Designing a minibinder against a C-type lectin domain of the phospholipase A2 receptor

A tryptophan, with its broad double ring, is the landmark of this binding site. It sits on a helix of the target, a C-type lectin domain from the secretory phospholipase A2 receptor of Pongo abelii, and the binder is a 65-residue helical miniprotein. All structures and binding outcomes here are computed predictions, and none comes from an experiment.

Target sequence: YQDAEYLFHTFASEWLNFEFVCSWLHSDLLTIHSAHEQEFIHSKIKALSKYGASWWIGLQEERANDEFRWRDGTPVIYQNWDTGRERPVNNQSQRCGFISSITGLWGSEECSVSMPSICK

Starting binder sequence: MTNAEVIRGVKARRAIVDRHPKDSAAWDDLDRLLETAIAETDQPAFRSVLQTFLAKLRRQHRENQ

Folding the sequences together gives this model.
Amino acid sequence: YQDAEYLFHTFASEWLNFEFVCSWLHSDLLTIHSAHEQEFIHSKIKALSKYGASWWIGLQEERANDEFRWRDGTPVIYQNWDTGRERPVNNQSQRCGFISSITGLWGSEECSVSMPSICK
Amino acid sequence: MTNAEVIRGVKARRAIVDRHPKDSAAWDDLDRLLETAIAETDQPAFRSVLQTFLAKLRRQHRENQ
Repeated sequence: YQDAEYLFHTFASEWLNFEFVCSWLHSDLLTIHSAHEQEFIHSKIKALSKYGASWWIGLQEERANDEFRWRDGTPVIYQNWDTGRERPVNNQSQRCGFISSITGLWGSEECSVSMPSICK
Repeated sequence: MTNAEVIRGVKARRAIVDRHPKDSAAWDDLDRLLETAIAETDQPAFRSVLQTFLAKLRRQHRENQ
């Protein structure tokens, strides 16, 4: 877990825009695969919480009723979802995953909402 | 322009450059958008990202000459 592998972007934009930003920088939106990685990310964004309480990560629901997937194609084995912040299956808007700088727990939100983000 | 609008414009123009790497006008159009956005933004973090994009773009353009 080297600092050079993570880019913390303190400006806000839509999730899809950050997918492009990360790709341009030869990176992907953040994936989190262990509790140790989760703790590292949480500590960093806690120090940056003045830039945003919610930070986009590389989770996207493709369609209503779909599971969230990491956008870099890796399996979602480790999870840190906030209880009750998962979206009902019948919503009409595309949902994307974020991490709270306050709690470290994951939530989902409409992908067109602006948040800061993290590339890996 | 908002941050989202700038990124959307960059993305669209990058797609054109990728499809037509010999089209100098396409490279110039993207370069101009980035220069304008760099000059206009008052957010240091966003400017830094755009400056990185511009540097990488200019290097890639030279490599495709």

The binder meets the target with two helices. On helix 1, N3 rests against target F11, I7 against target N17 and V21, K11 against target F20, and V10 and R14 against target F20 and W24. On helix 3, F46 and V49 cover target F11, F53 lies across target V21, W24 and L25, and L57 touches target W24. Each design is built from and compared with the current lead, the best so far, which at first is the starting binder.

Once I7→M is adopted in helix 1, the binder is predicted to hold the target more loosely. Isoleucine fits against target N17 and V21, while the methionine design has no reliable placement. A longer, more flexible side chain may fill this space less well.

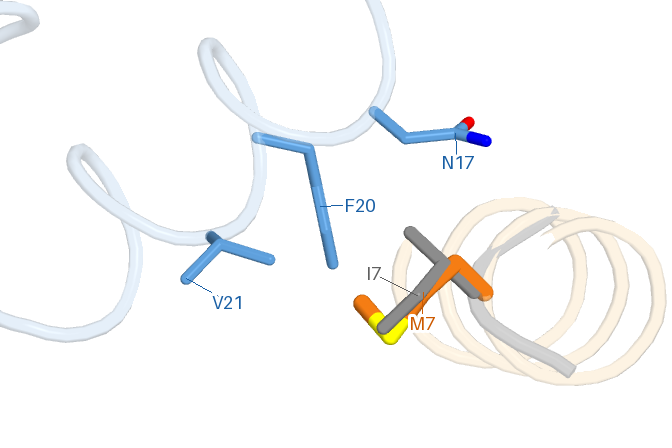
I7→M beside target N17, F20 and V21, with the old side chain gray, the new one orange and target residues blue. Throughout, dashed lines are the polar contacts of just the one model drawn; some don't hold up in repeat predictions, and the text doesn't count them.

Predicted affinity following F46→V in helix 3 turns out much lower. The phenylalanine lies against F11 in a target loop, and with valine the binding arrangement is uncertain. Valine is probably too short to replace the contact between aromatic rings.

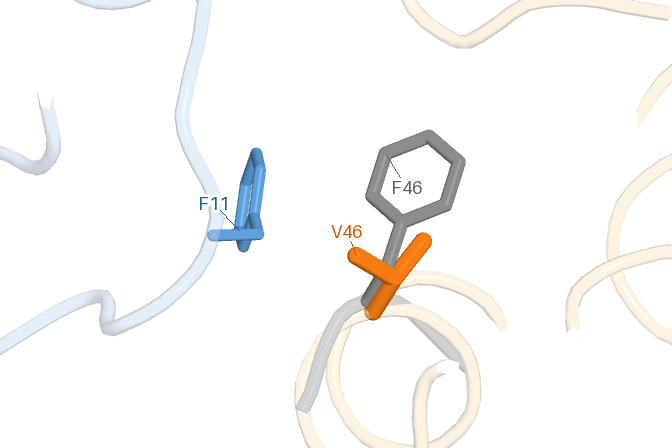
F46→V near target F11, with the variant overlaid on the earlier pose.

If you make R8→F in helix 1, predicted binding goes down. The arginine only grazes target N17, and the variant cannot be placed with confidence, so these contacts do not explain the loss.

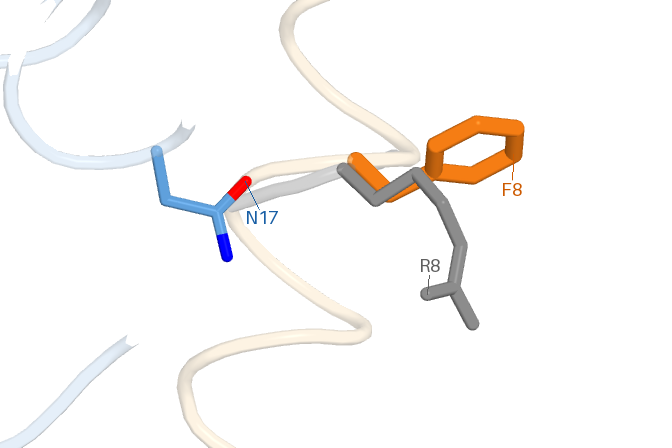
R8→F next to target N17.

With I7→T in place, the binder is expected to bind more loosely. No dependable complex emerges, but threonine is smaller and more polar than isoleucine and presumably offers target V21 less hydrophobic surface.

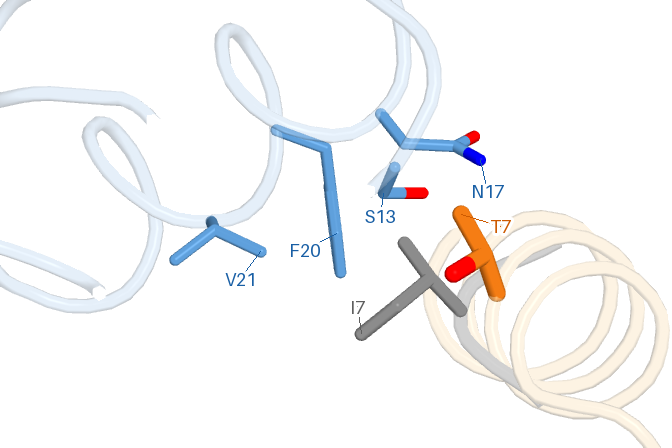
I7→T overlaid on the earlier pose, with target S13, N17, F20 and V21.

Computed affinity following the loop substitutions D23→S and Q43→N turns out lower. Binder D23 has no lasting target contact, and Q43 only brushes target F11. The variant's position is uncertain, and neither substitution can be singled out as the cause.

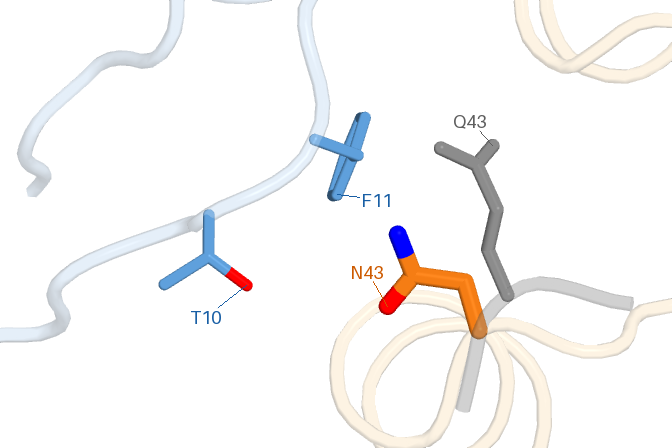
Q43→N near target T10 and F11.

If you make I7→L, predicted binding goes up, and this design becomes the current lead. Leucine keeps the contacts with target N17 and V21, and binder K56 gains a hydrogen bond to target H26. Leucine has the size of isoleucine but branches farther from the backbone, which may seat the helix better than either isoleucine or unbranched methionine does.

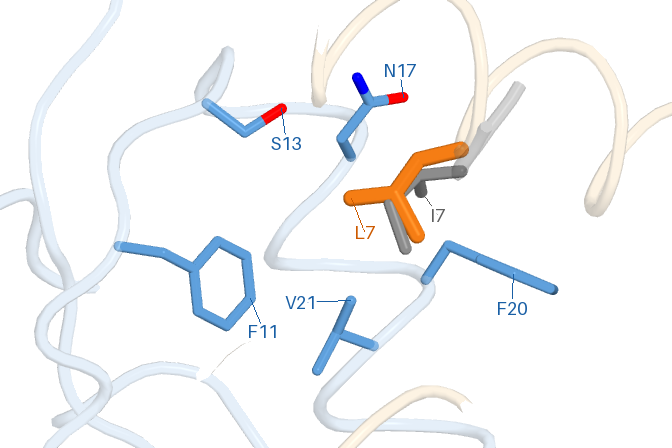
I7→L among target F11, S13, N17, F20 and V21.

Once F53→D is introduced in helix 3, the binder is predicted to bind far more loosely. The ring spans target V21, W24 and L25, whereas the aspartate design finds no convincing fit. Burying a short, charged side chain against this hydrophobic patch is likely to be costly.

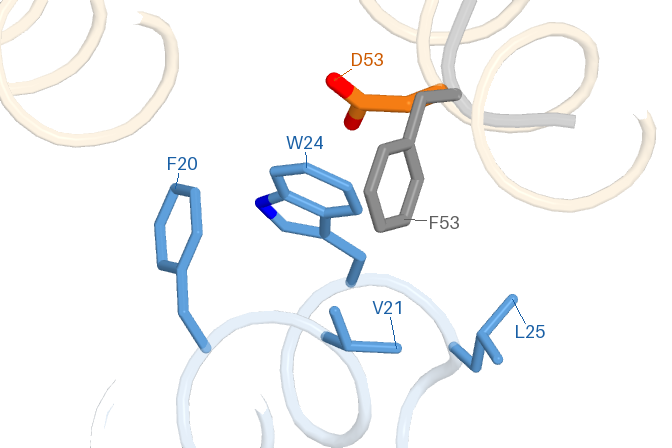
F53→D facing target F20, V21, W24 and L25.

Modelled affinity following F53→I turns out much lower. Isoleucine still reaches target W24 but gives up V21 and L25. Binder V49 picks up target V21, and binder K56 and L57 gain contact with target W24 as V10 loses it. Hydrophobicity alone seems insufficient at position 53, where the ring's reach probably matters.

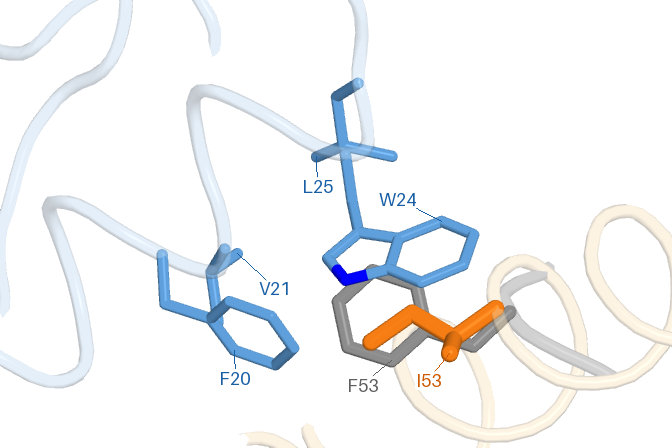
F53→I facing target F20, V21, W24 and L25.

If you make K11→W in helix 1 together with Q43→M in a loop, predicted binding drops sharply. Binder K11 lies along target F20, Q43 hardly meets target F11, and the variant has no trustworthy placement. Tryptophan may crowd target F20, but its effect cannot be separated from the methionine's.

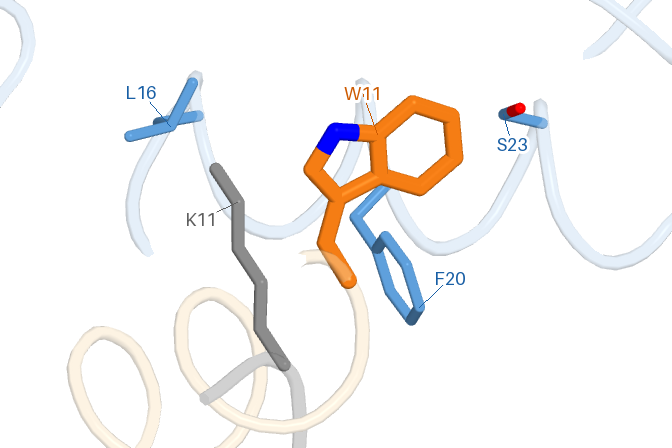
K11→W near target L16, F20 and S23.

Once V10→W in helix 1 and A45→H in helix 3 are adopted, the binder is expected to bind far more loosely. The tryptophan keeps valine's contacts with target F20 and W24 and adds target S23, while the histidine rests on target F11, where alanine only skimmed target T10 and F11.

The whole binder shifts, however. Its L7 reaches target F20, and its Q43 and F46 engage target N17. Binder N3 loses a hydrogen bond to the backbone of target A12, and binder A4 loses both its contact with target E14 and its backbone hydrogen bond to target N17. The added bulk may lever the start of helix 1 away.

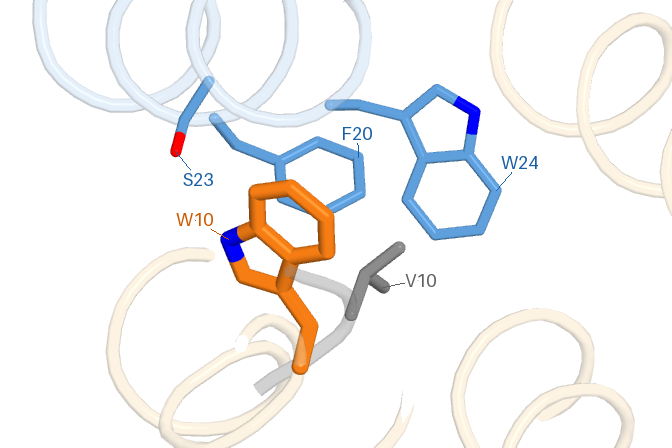
V10→W with target F20, S23 and W24, the old binder overlaid on the new pose.

Predicted affinity following L7→H turns out much lower. Leucine's fit against target N17 and V21 gives way to an uncertain complex. A polar ring probably suits this spot poorly, in keeping with the threonine result.

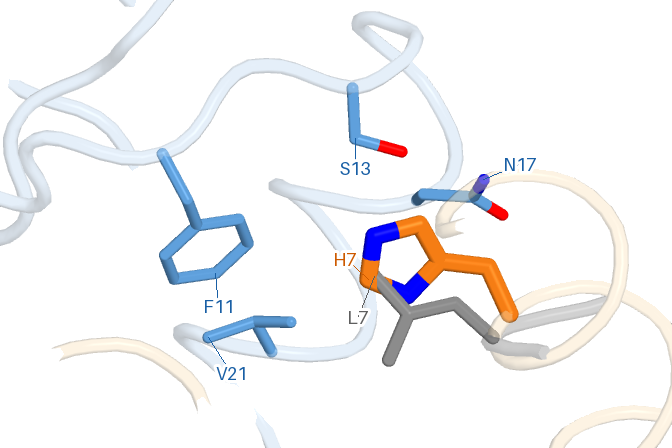
L7→H overlaid on the earlier pose, with target F11, S13, N17 and V21.

If you make R14→K in helix 1, computed binding goes up, and the current lead now carries both L7 and K14. Either side chain lies against target F20 and W24, so the contacts do not explain the gain. Lysine's slimmer tip may settle more easily beside the rings.

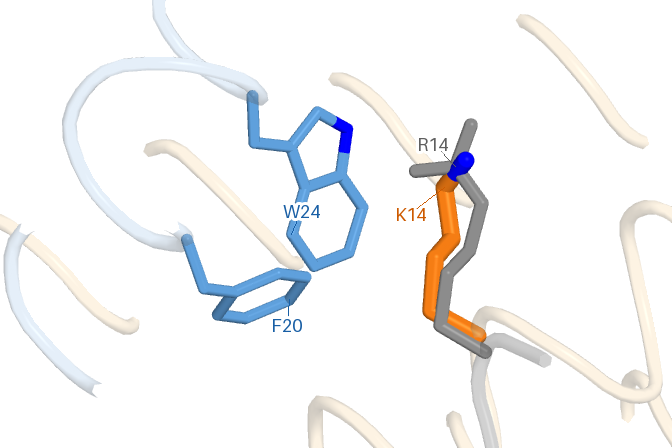
R14→K against target F20 and W24.

With A4→H and V10→W both in helix 1, the binder is predicted to bind far more loosely. In the lead, A4 touches target E14 and its backbone bonds to target N17, while V10 meets target F20 and W24. The variant cannot be placed reliably. Either larger residue could obstruct the close approach, and since V10→W again has a partner, its own effect is unknown.

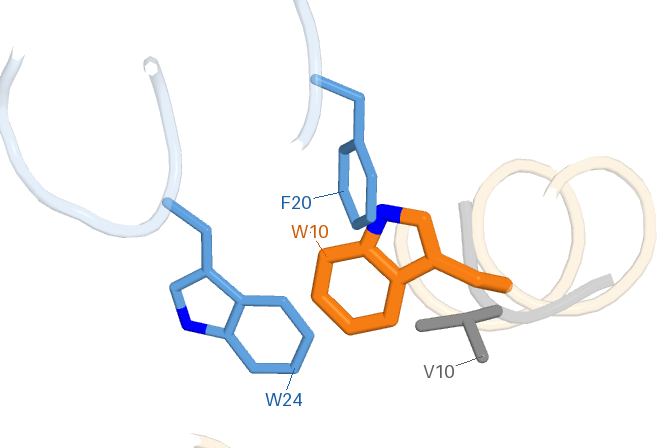
V10→W overlaid on the earlier pose, with target F20 and W24.

Modelled affinity following S24→A in helix 2 and V49→L in helix 3 turns out higher, and both substitutions join the current lead. Binder position 24 makes no steady target contact before or after. Leucine at 49 keeps target F11 and extends to target V21, and binder K56 gains contact with target W24. Bridging the target's loop and helix is a plausible benefit, though alanine may also help by stabilizing helix 2.

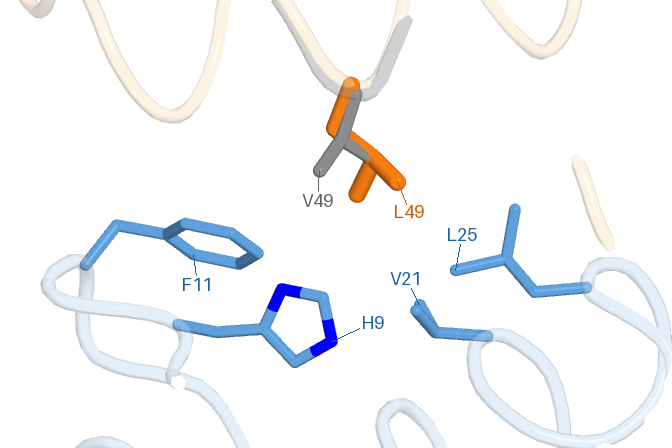
V49→L among target H9, F11, V21 and L25.

If you make A4→F in helix 1 and A45→L in helix 3, predicted binding falls steeply. Binder A4 sits close to target E14 and N17, A45 lightly touches target T10 and F11, and the variant has no clear binding position. A ring at position 4 may not fit, although the leucine could also contribute.

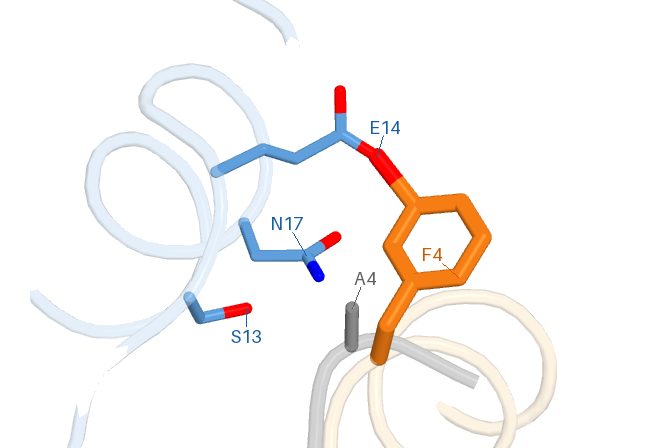
A4→F beside target S13, E14 and N17.

Once K14→R is adopted, the binder is expected to bind more loosely, so the lead keeps lysine. Arginine still lies against target F20 and W24, but binder K56 and L57 lose contact with that tryptophan as binder V10 gains it. The preference for lysine thus holds in two backgrounds, perhaps because this position affects how neighboring side chains gather around the ring.

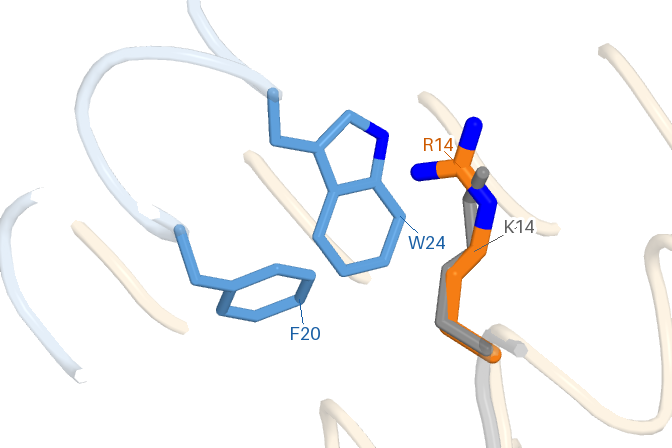
K14→R against target F20 and W24.

The best design overall carries I7→L, R14→K, S24→A and V49→L. It is predicted to bind far better than the starting binder, and its interface is modelled with confidence.

Final binder sequence: MTNAEVLRGVKARKAIVDRHPKDAAAWDDLDRLLETAIAETDQPAFRSLLQTFLAKLRRQHRENQ

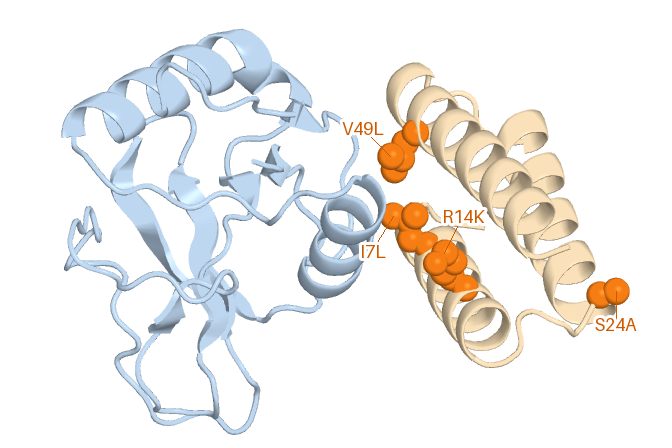
The final complex, with the target pale blue, the binder pale orange and side chains that differ from the start as orange spheres.

For this target, the predictions favor closely fitted hydrophobic cover over F11, F20, V21, W24 and L25. On binder helix 3, that means phenylalanine at 46 against target F11 and at 53 across target V21, W24 and L25, with leucine at 49 linking target F11 and V21. On helix 1, it means leucine at 7 against target N17 and V21, and lysine rather than arginine at 14 along target F20 and W24. Binder V10 and K11 complete the cover of target F20, and binder K56 and L57 that of target W24.

Polar contacts border this core: binder N3 bonds to the backbone of target A12, the backbone of binder A4 to target N17, and binder K56 to target H26, while binder R8 forms a salt bridge with target E14. The predictions favor keeping these residues and avoiding smaller side chains at binder positions 46 and 53, polar ones at 7 and a negative charge at 53. They also disfavor bulky rings at binder positions 4, 10 and 11 and larger residues at 45, although that evidence comes only from paired substitutions.